Engineer: The target is the YjcQ protein from Selenomonas: MSKDDYHVLAYQLLSYLYDCLRRGEAPDVEQVYWNEAHAAVKVNERYWNYVLKHLADDGYIEGLSFVSVLGRLNAQPRITEAVNITPKGIDYLEENSSMKKAYRVIKGIKDIIPGA

The starting nanobody, numbered sequentially like the target, is: EVQLLESGGGLVQPGGSLRLSCAASGRTDGLSVMGWFRQAPGKGREFVATISLLTGDTYYGDSVKGRFTISRDNSKNTAYLQMNSLRAEDTAVYYCAAAVGPFPIVARPKSYSYWGQGTQVTVSS

Modelled complex:
Amino acid sequence: MSKDDYHVLAYQLLSYLYDCLRRGEAPDVEQVYWNEAHAAVKVNERYWNYVLKHLADDGYIEGLSFVSVLGRLNAQPRITEAVNITPKGIDYLEENSSMKKAYRVIKGIKDIIPGA
Amino acid sequence: EVQLLESGGGLVQPGGSLRLSCAASGRTDGLSVMGWFRQAPGKGREFVATISLLTGDTYYGDSVKGRFTISRDNSKNTAYLQMNSLRAEDTAVYYCAAAVGPFPIVARPKSYSYWGQGTQVTVSS
Repeated sequence: MSKDDYHVLAYQLLSYLYDCLRRGEAPDVEQVYWNEAHAAVKVNERYWNYVLKHLADDGYIEGLSFVSVLGRLNAQPRITEAVNITPKGIDYLEENSSMKKAYRVIKGIKDIIPGA
Repeated sequence: EVQLLESGGGLVQPGGSLRLSCAASGRTDGLSVMGWFRQAPGKGREFVATISLLTGDTYYGDSVKGRFTISRDNSKNTAYLQMNSLRAEDTAVYYCAAAVGPFPIVARPKSYSYWGQGTQVTVSS
């Protein structure tokens, strides 16, 4: 699986936000919004904003707002510390953990459980 | 919850070598980097080295470049720090650290959510 795969990026962001929530800390905006000073995954700004927008639209994160930019296809996120994982996002993490995935594959050989 | 288990510290003569290990267990799926910071008495935590668990890219503090090598074994969620050409100024408690999420700033302790208990490295004649 590619390191810049959408589901890898989604899982990593949701994991970060959940970790912040569990520790009672606001997320660091430099670790949520695109910037070029990254170590773990390199993605272009358009792709990352696409990831953020769709996670928000699909209900996995909240506290984001986007503004349309003339001449651009992608809306730009308003930078804020209010971004947070939702209960739906937490469910996504639990359904897609390596441990949970391994367990489901073993069990699901007999039952065929649809993705997630 | 992620637990970090460090090993490999000790006493060594100047010019010698040590290898530190850090094994991550628990909810490791979201971990993106593992690395080391060190703290000498009376000083803040200094960035030593970090490796991306996603890309394998490595990052080093200026004071250790060329002497220390960080590596990983993803099958065991373990990172290793090979410390060569040790000097007295390398004496410190070395803390394993791990970060969650896609964009940690590797030299910033704040980016790391999980920390080991520390292992003492002493470089003395």

Analyst: Every structure and every effect on binding here comes from computation rather than experiment.

Engineer: If the first step made L54Y in CDR2 and F103V in CDR3, would binding suffer?

Analyst: No, it is predicted to hold steady, so the starting design remains the parent. Y54 leaves target Q12 for target Y103 and I106, while the small valine gives up phenylalanine's packing against target Q31, H38, V43 and W48. The binder shifts, and gains may offset losses.

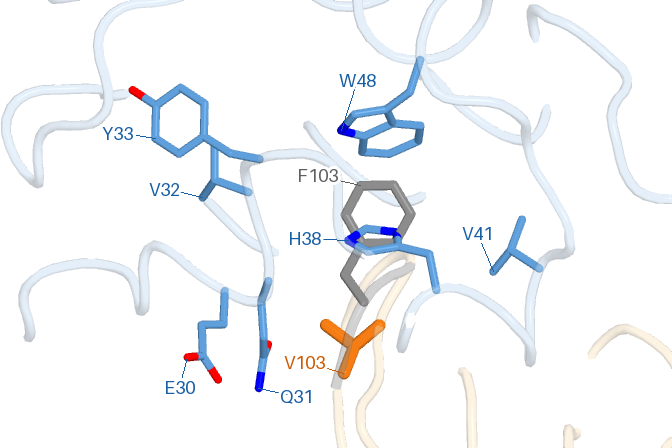
F103V near target Q31, H38 and W48, with the old side chain gray, the new one orange and target residues blue. Only one of the repeated predictions is pictured each time, with dashes for its possible hydrogen bonds; the text counts only contacts that most of the models share.

Engineer: Is the variant with G30L in CDR1 and V100F in CDR3 a poorer binder than the parent?

Analyst: No, it is modelled as equivalent, and the parent stays. L30 adds packing on target Y11, S15 and Y103, but binder D29 loses target Y11 as the pose moves. F100 covers the same target S15, Y16 and D19 as valine did.

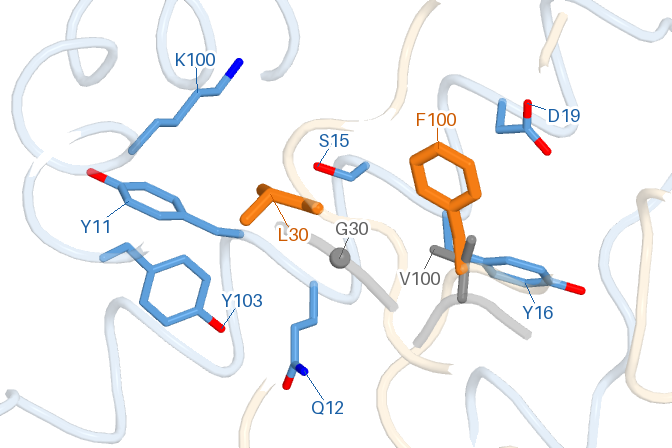
V100F and G30L with target Y11, S15, Y16 and D19.

Engineer: What is the expected outcome of D29S in CDR1 with F103L?

Analyst: Probably unchanged binding, so neither is kept. Serine retains aspartate's hydrogen bond to target Y11 but loses target S97 and S98. Leucine still packs on target Q31, H38 and W48, suggesting that a nonaromatic hydrophobe can serve there.

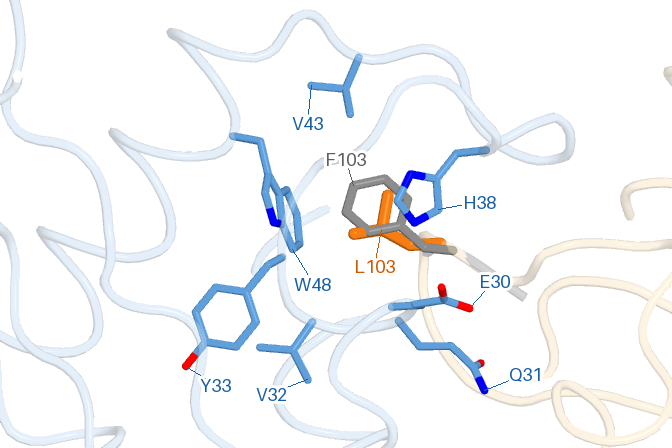
F103L among target Q31, H38 and W48.

Engineer: Do P102H and R108Y, both in CDR3, reduce affinity?

Analyst: Yes, they reduce predicted affinity and are dropped. Histidine adds a hydrogen bond to target Q12 but lacks proline's packing on target L13. Tyrosine forfeits arginine's salt bridges to target D28 and E30 and finds no stable partner, a plausible source of the decline.

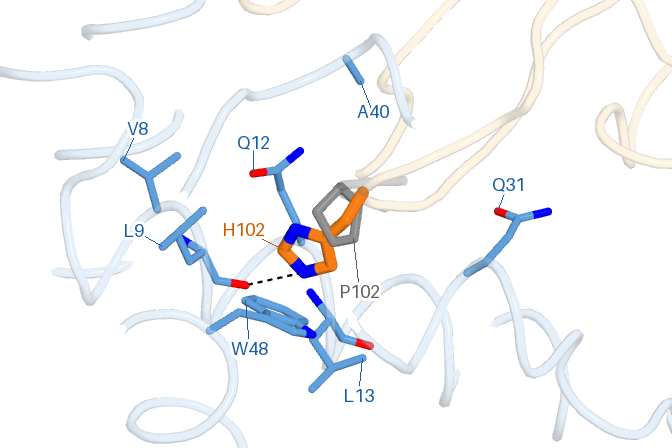
P102H beside target Q12, L13 and W48.

Engineer: Is binding lost with L54W plus S113W in CDR3?

Analyst: Yes, predicted binding declines, so the parent stands. W54 spreads from target Q12 onto V8, Y11, K100 and Y103. W113 trades serine's hydrogen bonds to target D19 and R23 for packing on target Y16, C20 and R23. The added surface may not repay the lost polar contacts.

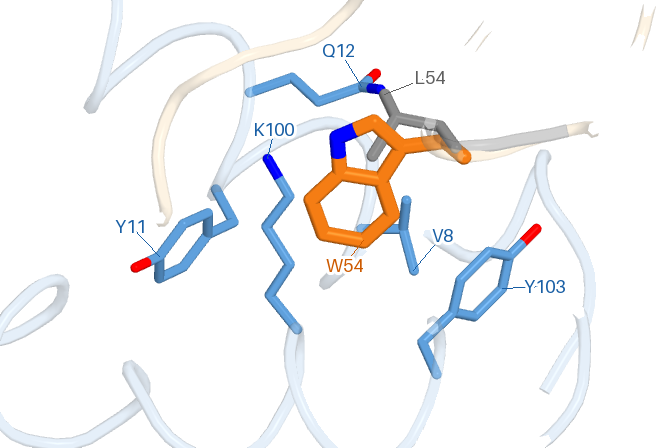
L54W with target V8, Y11 and Y103, the old binder laid onto the new pose.

Engineer: Suppose P102S and S113K were introduced. What would happen?

Analyst: Probably little change in predicted binding, and neither carries forward. In a shifted pose, S102 replaces proline's packing with hydrogen bonds to target Q12 and the Q31 backbone. K113 forms a salt bridge with target D28 but sits near the positive target R23, so the effects may cancel.

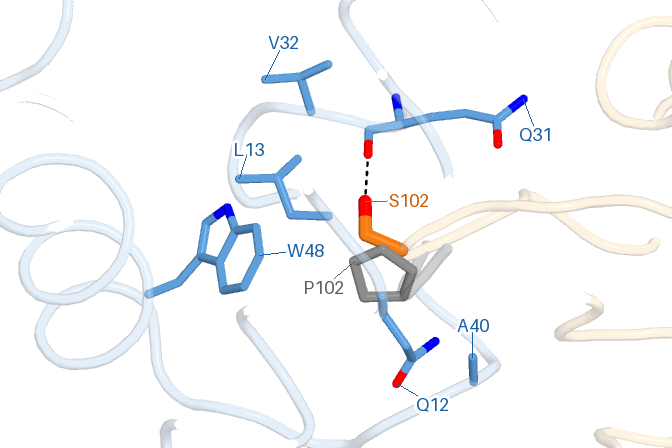
P102S near target Q12, Q31 and W48.

Engineer: If D29L were combined with I105R in CDR3, would binding suffer?

Analyst: No, predicted binding improves, and this becomes the parent. Leucine gives up aspartate's hydrogen bonds to target Y11 and S98, instead packing on target Y11, Y103 and R104 while its backbone bonds to target K107. Binder L31 and framework N74 also bond to that lysine. Where isoleucine only packed on target E30, arginine forms a salt bridge. A hydrophobe against tyrosines and a positive charge beside glutamate both make sense, though their contributions cannot be separated.

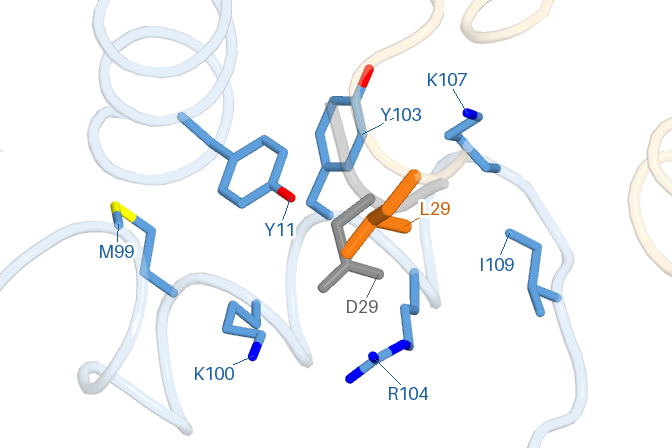
D29L with target Y11, Y103, R104 and K107.

Engineer: Is the variant with L29S and T55S, the latter in CDR2, a poorer binder than this parent?

Analyst: Yes, far poorer in the model, so it is discarded. S29 hydrogen-bonds to target Y11 but cannot replace leucine's packing, and S55 only grazes target K3, which threonine rested against. The binder moves and loses its bonds to target K107. Serine could earlier replace aspartate, perhaps because leucine's contacts were not yet there to lose.

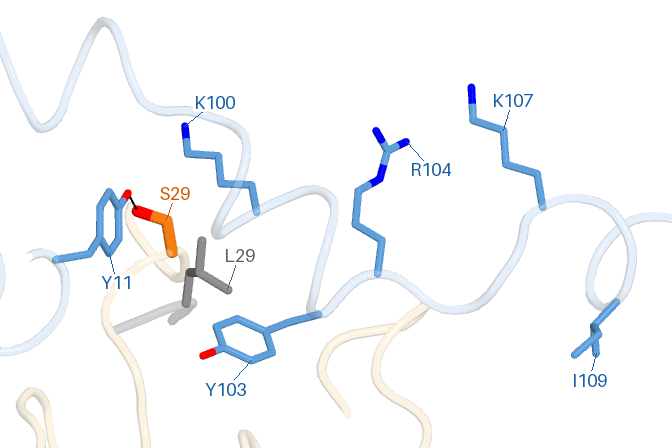
L29S near target Y11, Y103 and K107.

Engineer: What is the expected outcome of S32N in CDR1 with G101Y in CDR3?

Analyst: Probably greatly diminished binding, so the parent stays. Binder position 32 makes little contact either way. Tyrosine packs on target Y16 and Q31, which glycine merely brushed, but the pose shifts and CDR1 loses target R104 and K107. The ring may be too large for the original fit.

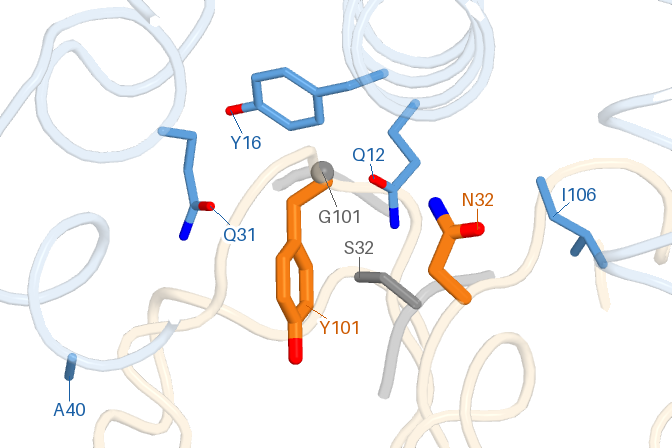
G101Y and S32N with target Q12, Y16, Q31 and I106.

Engineer: Do T28I and L29M, neighbors in CDR1, reduce affinity?

Analyst: Yes, predicted affinity falls, and both are dropped. Binder position 28 stays peripheral. Methionine keeps target Y11 and Y103 but loses R104 and K107, suggesting that leucine's branched shape matters as well as its hydrophobicity.

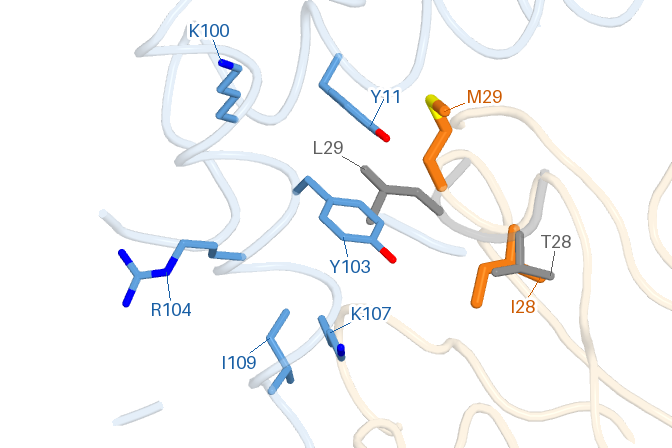
L29M and T28I near target Y11, Y103 and K107.

Engineer: Is binding lost with S52G and D57N in CDR2?

Analyst: No, the model predicts a gain, making this the new parent. Binder position 52 has scant contact before or after, and N57 gives up aspartate's salt bridge to target K42. Elsewhere, binder V33 settles on target A40, binder T55 bonds to the target A39 backbone, and binder F103 reaches target A37, though binder P102 loses backbone bonds to target A40 and V41. The substitutions' own contacts do not explain the gain, but a better fit around this target loop might.

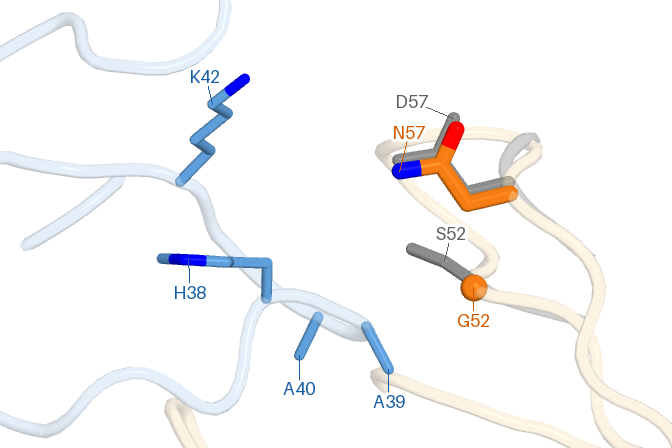
S52G and D57N beside target H38, A39, A40 and K42.

Engineer: Suppose L29P and T55A were introduced. What would happen?

Analyst: Binding is predicted to weaken sharply, so neither is kept. Proline abandons leucine's site and just grazes target S15 and D19. Alanine has no hydroxyl to bond with the target A39 backbone, and neighboring packing on target A37 and A40 disappears. Either change could be responsible.

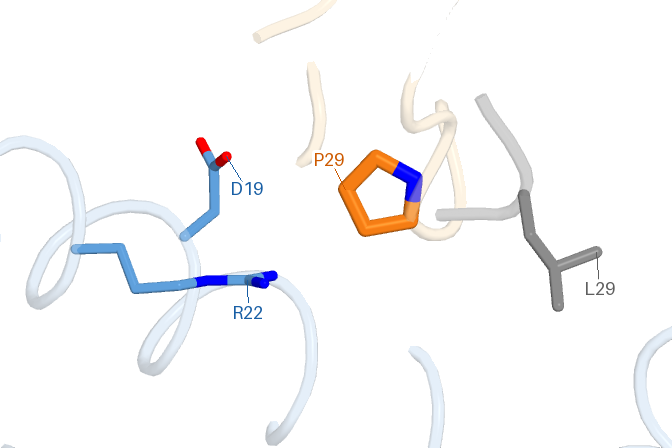
L29P near target D19 and R22, the old binder laid onto the new pose.

Engineer: If L31F in CDR1 and P102G were made, would binding suffer?

Analyst: Yes, severely in the model, and the parent stands. F31 loses the backbone bond to target K107. Glycine bonds to target Q12 but sheds proline's packing on target Y16, Q31 and W48, and the whole binder shifts. Since an earlier variant tolerated serine at 102, losing proline may not be the whole explanation.

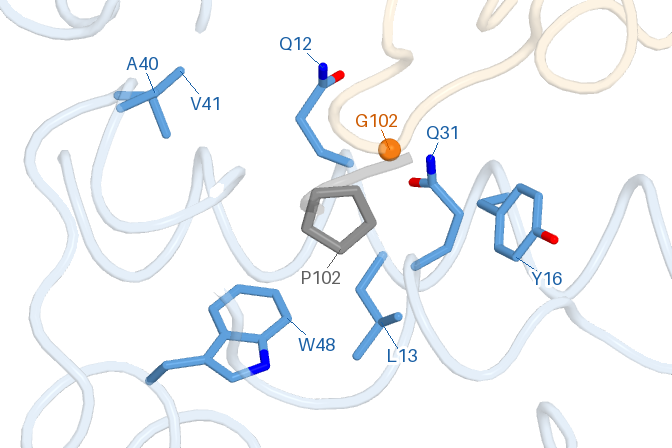
P102G with target Q12, Y16, Q31 and W48.

Engineer: Is the variant with G101L and S113R a poorer binder than the parent?

Analyst: Yes, it is predicted to be much poorer and is discarded. No reliable pose emerges, so contacts cannot explain it. Leucine might crowd glycine's place near target Y16 and Q31, and arginine might repel target R23, where serine packed, although lysine was tolerated earlier.

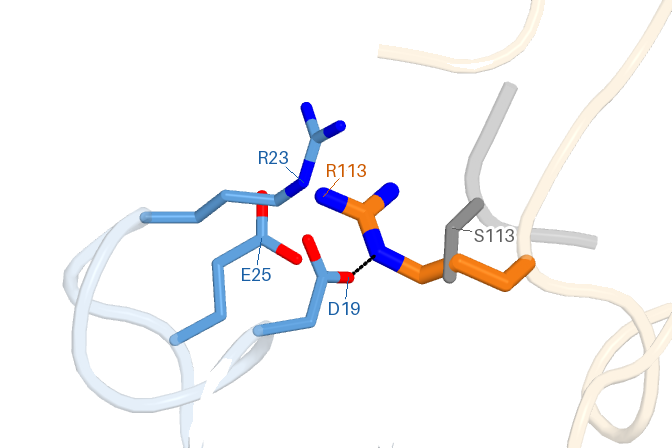
S113R near target D19, R23 and E25.

Engineer: What is the expected outcome of T55N with R105P?

Analyst: Probably much weaker binding, so both are dropped. Asparagine moves threonine's hydrogen bond from the target A39 backbone to A40. Proline removes the salt bridge to target E30 and may also distort CDR3, where binder P102 loses target Y16.

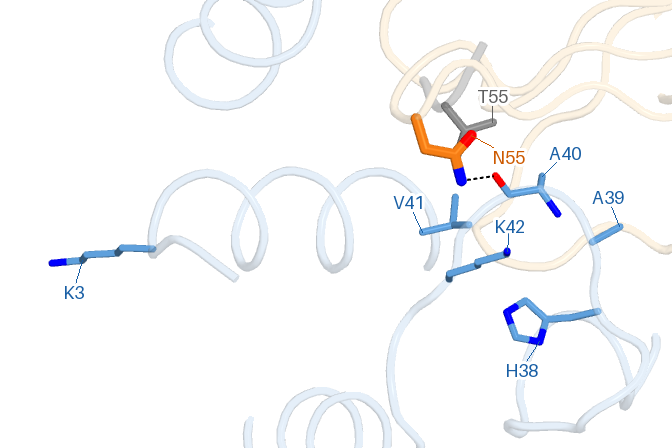
T55N beside target A39 and A40.

Engineer: Which design comes out best overall?

Analyst: The parent carrying D29L, S52G, D57N and I105R, which is predicted to bind far better than the start, with a confidently modelled interface: EVQLLESGGGLVQPGGSLRLSCAASGRTLGLSVMGWFRQAPGKGREFVATIGLLTGNTYYGDSVKGRFTISRDNSKNTAYLQMNSLRAEDTAVYYCAAAVGPFPRVARPKSYSYWGQGTQVTVSS

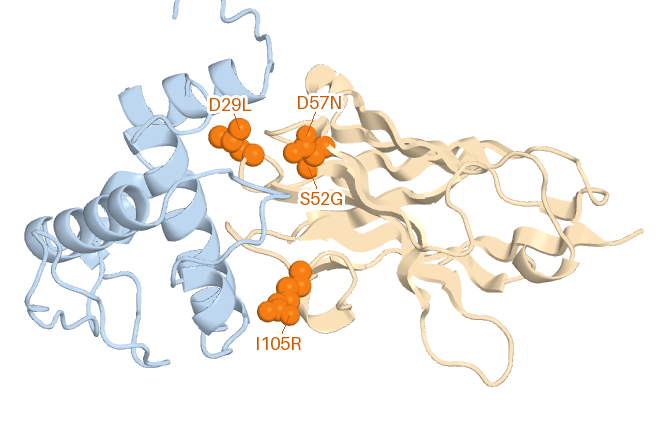
The final complex, with the target pale blue, the binder pale orange and side chains that differ from the start as orange spheres.

Engineer: What does this target want from a binder?

Analyst: The predictions favor leucines at binder 29 and 54 against the helical surface around target Y103, with binder L29, L31 and N74 hydrogen-bonding to target K107. In CDR3, hydrophobic V100, P102 and F103 cover the region around target Y16 and W48, arginines at 105 and 108 pair with target E30, and Y114 bonds to target D19. Binder T55 supplies a hydroxyl to the target A39 backbone, alongside the favored G52 and N57.

The predictions argue against enlarging binder G101, replacing L29 or T55, removing either arginine, or putting tryptophan or arginine at 113. Because substitutions always come in pairs, each single-position preference remains an inference.